Nanobody design against a phage GP46 family protein

The target was a phage GP46 family protein, with the sequence: MGTDAAIDTLRGDYTGERIASLANAVYLRLMTPLGSWWGDTALGSRLHELAREKDVPRIRRLAAQYAEQALAPLLTDGRARAVTVTAAQPHDGRCILHVTVTDATGQQQTYTHPVRVA

The starting nanobody, numbered sequentially along its chain, was: EVQLVESGGGVVQPGGSLRLSCAASGFTFGVNSMYWYRQAAGIERELIASIGLYGTTYYVDSVKGRFTISRDNSENTMYLQMNSLRAEDTGLYYCAANENVTTTPSPLYWGQGTLVTVSS

Predicted structure:
Amino acid sequence: MGTDAAIDTLRGDYTGERIASLANAVYLRLMTPLGSWWGDTALGSRLHELAREKDVPRIRRLAAQYAEQALAPLLTDGRARAVTVTAAQPHDGRCILHVTVTDATGQQQTYTHPVRVA
Amino acid sequence: EVQLVESGGGVVQPGGSLRLSCAASGFTFGVNSMYWYRQAAGIERELIASIGLYGTTYYVDSVKGRFTISRDNSENTMYLQMNSLRAEDTGLYYCAANENVTTTPSPLYWGQGTLVTVSS
């Protein structure tokens, strides 16, 4: 019921911050192409642009930067007290994002988000 | 030992400017996101600005356009340029930061605060 409903709201009929959990909000903001949702053109990230790039060292910096930008609104709406992003690049066509979010109660969650590059 | 040391607070007239600094030291794996919080008398600390390791900035509406956050990663130092100061900007300004770690949660480390007083 609850978890399934939250998963269902990730599918493309959602807008804004109707997602039941912070994890779903992080996932949505990283996976949604920036500008693609009619109800909130500021929702999403530029991470999808990296699939067209070569797997070179600067891509790690870009991926982390794009993730920071996508997640900053969590600070704006008060759902996050702190957000950190780091990236690793195993050079196998992926960049691995590590995201830590401290919620308004001070509890932390860490997310791992692979991104296709090249 | 992790330390965050704020400086630059003081007394200023409305419309004036101040520049706050926060020097970070003792972070084994480096500093990730950095934050300025403000605490006015009788209220909880509020986040007013932040800057990510890769340069993404955030500001609350009440300071946007008047305050500018920046950082120098080679010196692990963050700054807050405060222009067009108003009486409601009076308060204790805290620096906070996360350590740059990937596999464990990083607590939010806090400085001791620097006092800003805006009065005529």

Nothing was measured, and every structure and outcome described here came from structure prediction.

Round 1 changed Y to F at position 54 of the binder, in CDR2. The tyrosine lay against target helix residues R61, A64, Q65 and E68, and its backbone hydrogen-bonded to E68. The calculation strongly disfavored the edit. The variant could not be placed reliably on the target, and the contacts did not explain why removing one hydroxyl cost so much.

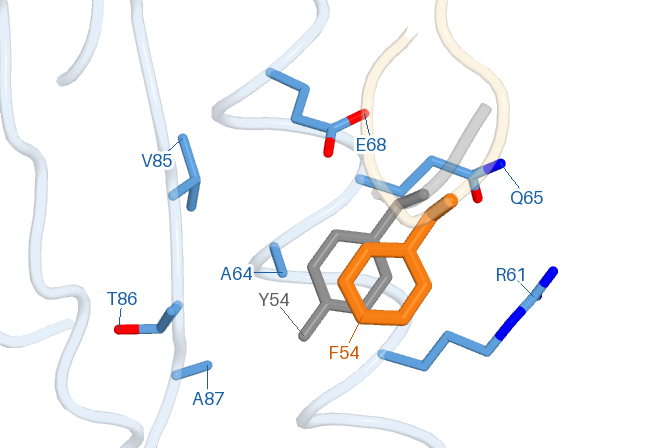
Y to F at position 54, overlaid on the earlier pose, with the old side chain gray, the new one orange and target residues including R61, Q65 and E68 blue. Dashes in these pictures mark polar contacts in a single prediction; the text follows the consensus of the predictions, so the two can differ.

Round 2 changed N to F at position 32, in CDR1, where the asparagine touched target T84 and hydrogen-bonded to the backbone of target V85. Computed binding went down sharply. No dependable complex emerged, possibly because phenylalanine has no polar group to offer that strand.

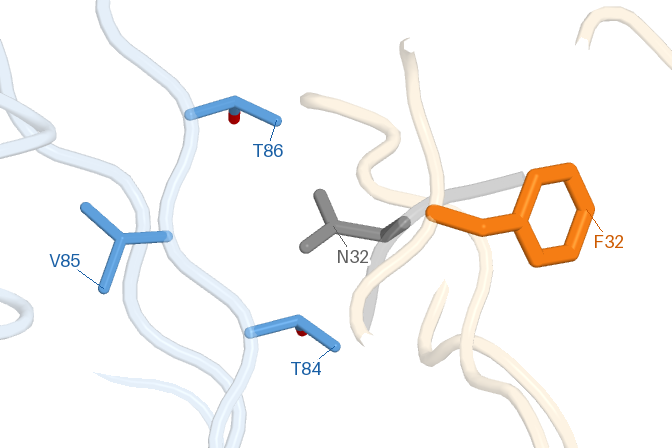
N to F at position 32, beside target T84, V85 and T86.

In round 3 the edit was G to S at position 52, a CDR2 glycine that only grazed target E68. The variant was predicted to bind far more weakly than the incumbent, still the starting design. Its placement was uncertain. A small polar group may have been a poor match for this spot, though the glycine's contacts gave little clue.

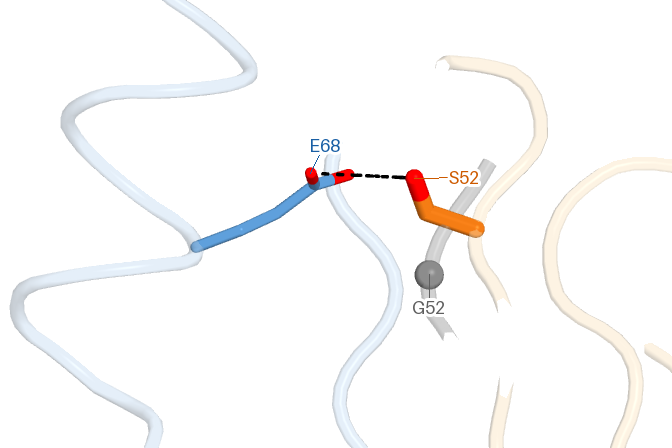
G to S at position 52, near target E68.

Round 4 changed T to M at position 56, in CDR2. The threonine hydrogen-bonded to target E68 through both backbone and side chain, and rested against target E68 and Q69. The variant badly underperformed in silico. It had no convincing pose, plausibly because methionine lacks the hydroxyl that engaged the glutamate.

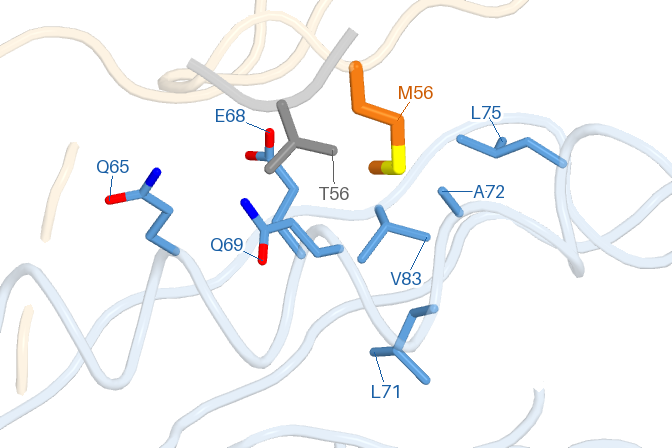
T to M at position 56, with target residues including Q65, E68 and Q69.

Round 5 changed P to H at position 107, a CDR3 proline in marginal contact with target Q108. Computed binding was essentially unchanged, and the proline stayed. Histidine likewise only brushed Q108, suggesting a peripheral position. Elsewhere, the backbone of binder G55 lost its hydrogen bond to target E68.

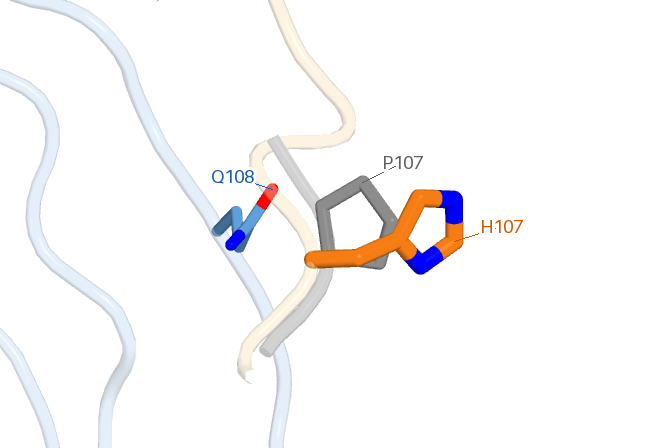
P to H at position 107, near target Q108.

Round 6 changed Y to A at position 54, removing the ring that covered target R61, A64, Q65 and E68. The calculation disfavored the edit. No reliable pose was found. Lost packing along the helix may have contributed, though that would not explain why phenylalanine had fared worse than alanine.

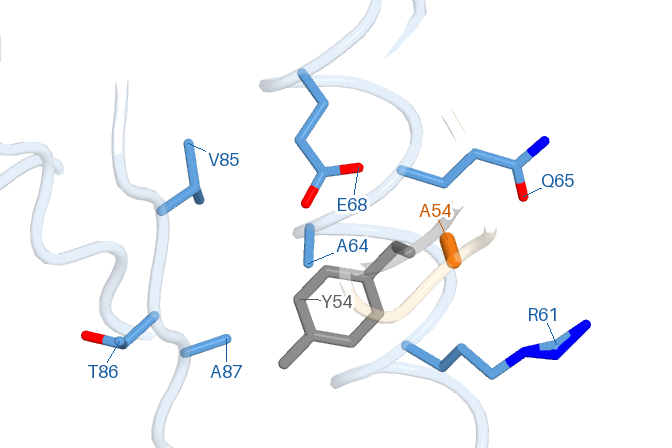
Y to A at position 54, with target residues including R61, A64, Q65 and E68.

In round 7 the edit was N to M at position 32, again replacing the asparagine that met target T84 and the V85 backbone. Much weaker binding was predicted. The model settled on no clear complex. With both nonpolar replacements failing, the amide's hydrogen bond seemed the likely missing piece.

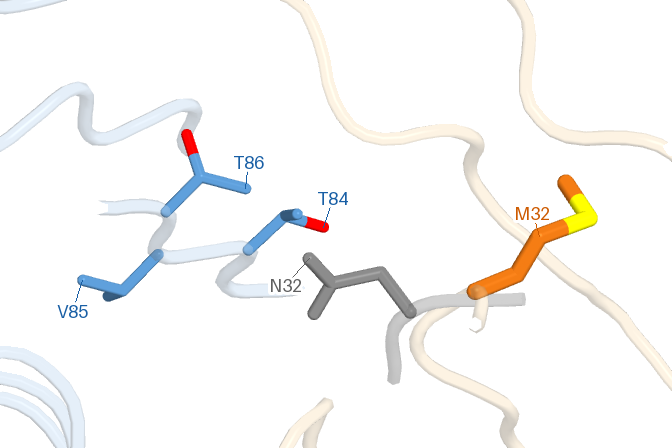
N to M at position 32, beside target T84, V85 and T86.

Round 8 changed L to E at position 53, in CDR2, where the leucine's backbone hydrogen-bonded to target E68. Computed binding fell steeply. The variant had no trustworthy pose, perhaps because a negative charge in this loop repelled the glutamate that the loop surrounded.

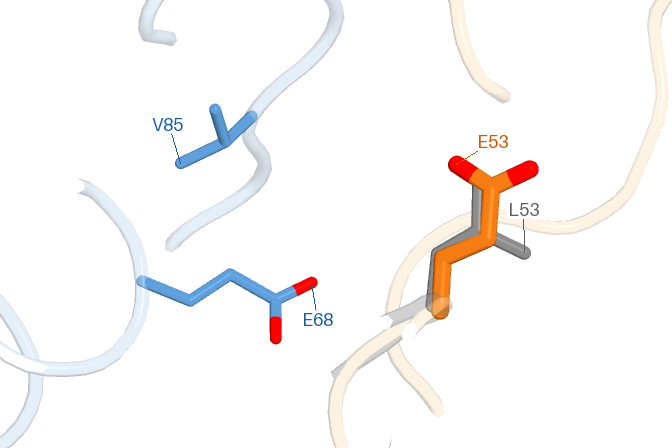
L to E at position 53, overlaid on the earlier pose, with target E68 and V85.

Round 9 changed S to F at position 33, a CDR1 serine hydrogen-bonded to the backbone of target V83. The edit was heavily disfavored by the calculation. The binder could not be positioned with confidence. Phenylalanine removed the bonding hydroxyl and was probably too bulky to sit so close to the strand.

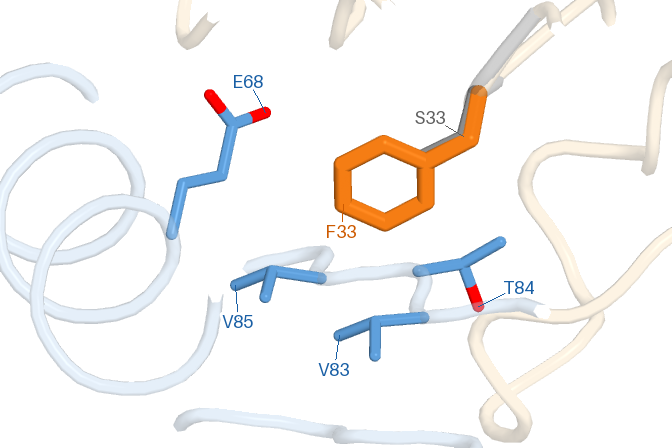
S to F at position 33, overlaid on the earlier pose, with target E68, V83, T84 and V85.

In round 10 the edit was N to Q at position 98, a CDR3 asparagine resting on target T84. The variant was predicted to bind more tightly and became the incumbent. Glutamine touched the same residue, while binder G55 lost its backbone bond to target E68. The longer side chain may have fitted T84 better, but the contacts showed no clear cause.

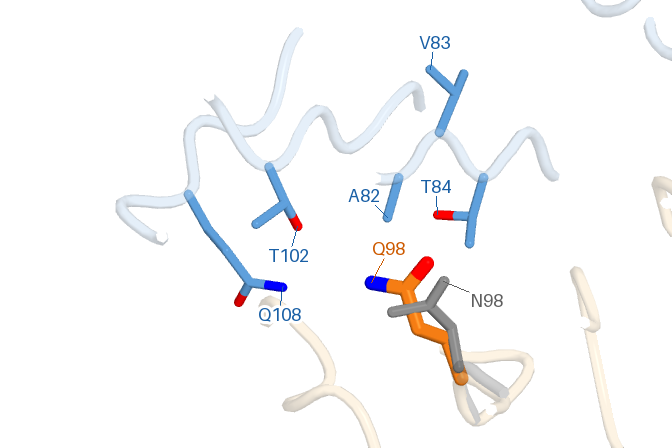
N to Q at position 98, with target residues including A82, V83 and T84.

Round 11, on the binder now carrying Q98, changed Y to H at position 54. The tyrosine still lay along target R61, A64, Q65 and E68. Computed binding dropped far below the incumbent's. No credible pose was obtained, and the smaller, more polar ring may have covered the helix less well.

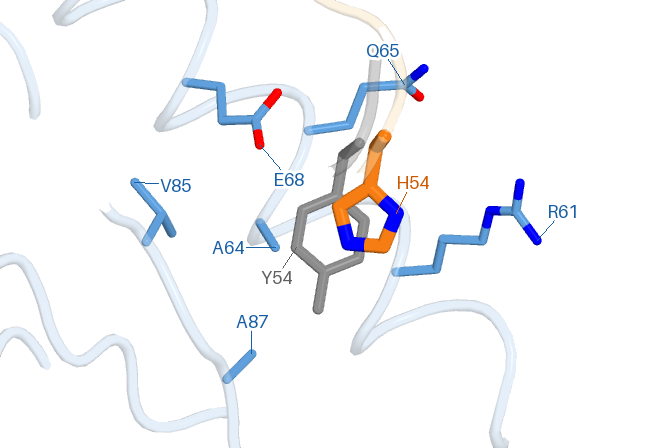
Y to H at position 54, overlaid on the earlier pose, with target residues including R61, A64, Q65 and E68.

Round 12 changed G to F at position 52, the glycine that scarcely reached target E68. The variant outperformed the incumbent in silico and replaced it. The new ring packed against E68, A72 and L75 on the target helix and V83 on the strand. It apparently filled a largely hydrophobic space between them, which glycine left empty and for which serine was presumably too small and polar.

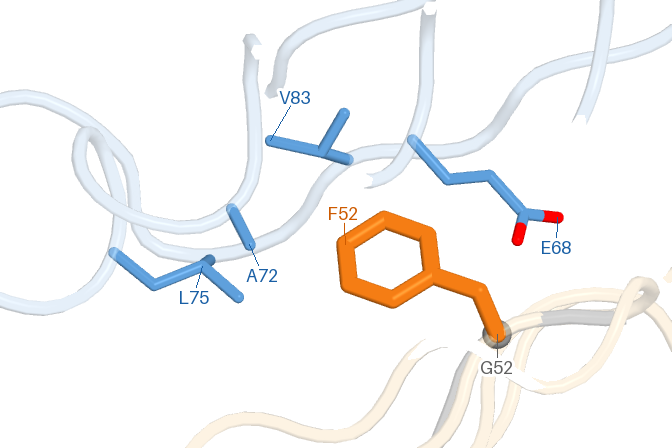
G to F at position 52, with target E68, A72, L75 and V83.

Round 13 repeated Y to H at position 54, now with binder F52 and Q98 in place. The tyrosine touched target R61, A64, Q65 and E68, and its backbone bonded to the latter two. The variant was predicted to bind more weakly. Histidine kept the backbone bonds and added a hydrogen bond to E68, but no longer reached R61, and binder L53 lost its backbone bond to E68. Those losses seemingly outweighed the gain.

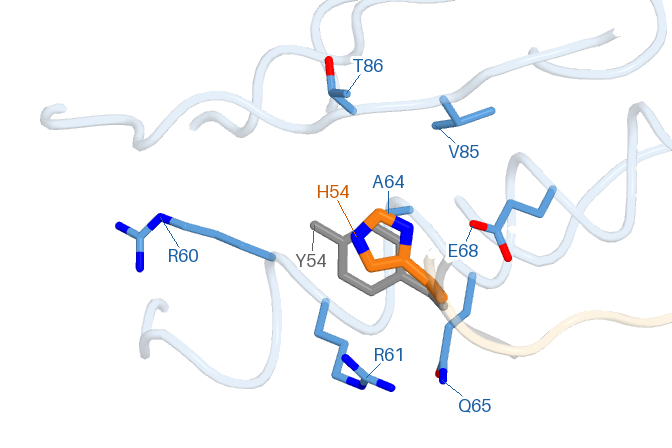
Y to H at position 54, with target residues including R60, R61, Q65 and E68.

In round 14 the edit was T to H at position 56, where the threonine still hydrogen-bonded to target E68 and leaned on target Q69. The calculation disfavored it by a wide margin. As with methionine, no reliable complex formed in the model, which suggested that the site needed a compact hydroxyl-bearing residue.

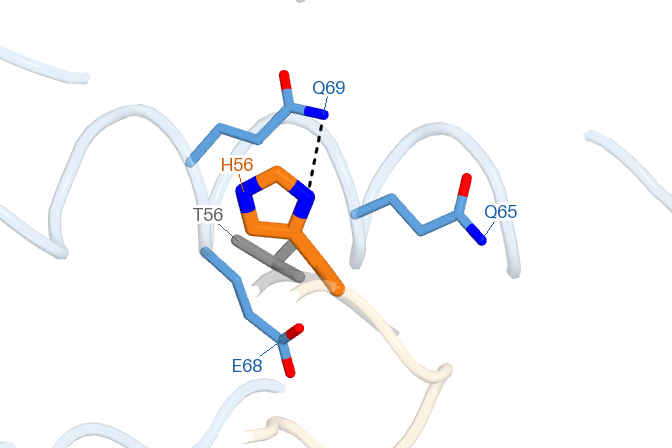
T to H at position 56, with target Q65, E68 and Q69.

Round 15 changed L to Q at position 53, where the leucine engaged target E68 through its backbone. Computed binding went down. Glutamine kept that bond, so the contacts did not account for the loss. Since glutamate had also been disfavored, the hydrophobic leucine may have helped to shape the loop.

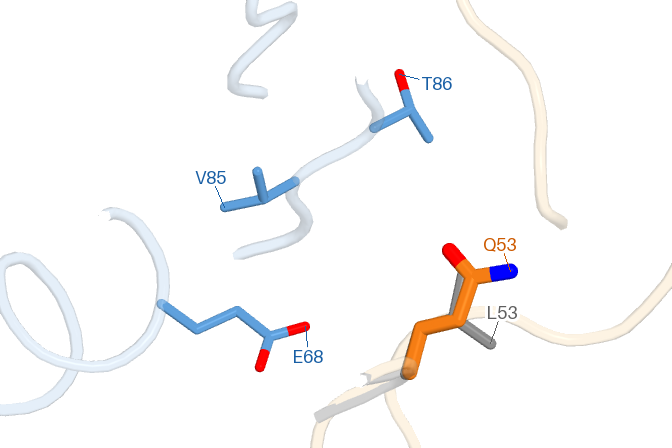
L to Q at position 53, with target E68, V85 and T86.

Round 16 changed Y to V at position 58, a CDR2 tyrosine that rested on target T76 in the incumbent. The calculation favored the edit, and it was carried forward. Valine contacted target A72 and L75 instead. Its short, branched side chain probably fitted well on the hydrophobic patch already touched by binder F52.

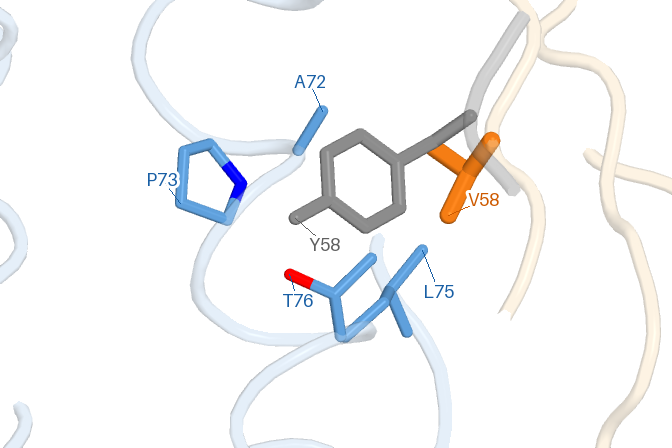
Y to V at position 58, with target A72, P73, L75 and T76.

Round 17 repeated Y to F at position 54, on the binder carrying F52, V58 and Q98. Here the tyrosine hydrogen-bonded to target R60 as well as touching target R61, A64, Q65 and E68. Predicted binding stayed about level, and the incumbent was retained. Phenylalanine preserved everything except the R60 bond, so the hydroxyl appeared dispensable in this design. The contrast with round 1 may mean that the improved interface was more tolerant of a small change.

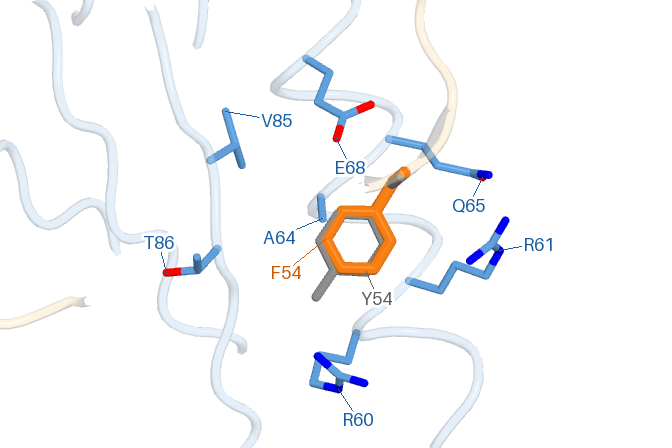
Y to F at position 54, with target residues including R60, R61, Q65 and E68.

The best design overall combined G to F at position 52, Y to V at position 58 and N to Q at position 98. It had a confidently modelled interface and was predicted to bind far more tightly than the starting nanobody.

Its sequence was: EVQLVESGGGVVQPGGSLRLSCAASGFTFGVNSMYWYRQAAGIERELIASIFLYGTTVYVDSVKGRFTISRDNSENTMYLQMNSLRAEDTGLYYCAAQENVTTTPSPLYWGQGTLVTVSS

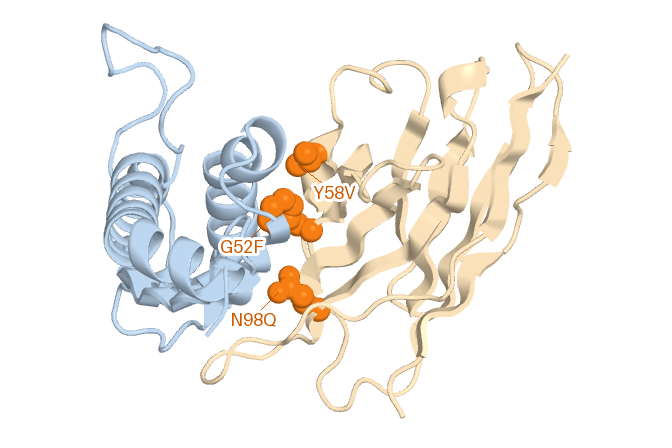
The final complex, with the target pale blue, the binder pale orange and the side chains that differ from the start as orange spheres.

The predictions favored a binder that held both the target's helix and the neighboring strand, with nonpolar side chains between them. An aromatic ring at binder position 52 and a compact hydrophobic residue at 58 suited the patch around target A72 and L75. Target E68 was held by the backbones of binder L53, Y54 and T56 and by the T56 hydroxyl. Position 54 did best with a large aromatic ring along the helix, and tyrosine was the safer choice because phenylalanine matched it only in the final design.

Along the strand, the predictions favored the small polar binder residues N32 and S33, which bonded to the backbone of target V85 and V83, and glutamine at binder position 98 against target T84. Binder Y35 and Y37 also bonded to this strand but were never varied. The edits to avoid, by these calculations, were large nonpolar residues at binder positions 32 and 33, serine at 52, acidic or amide side chains at 53, alanine or histidine at 54, and bulkier replacements for the threonine at 56.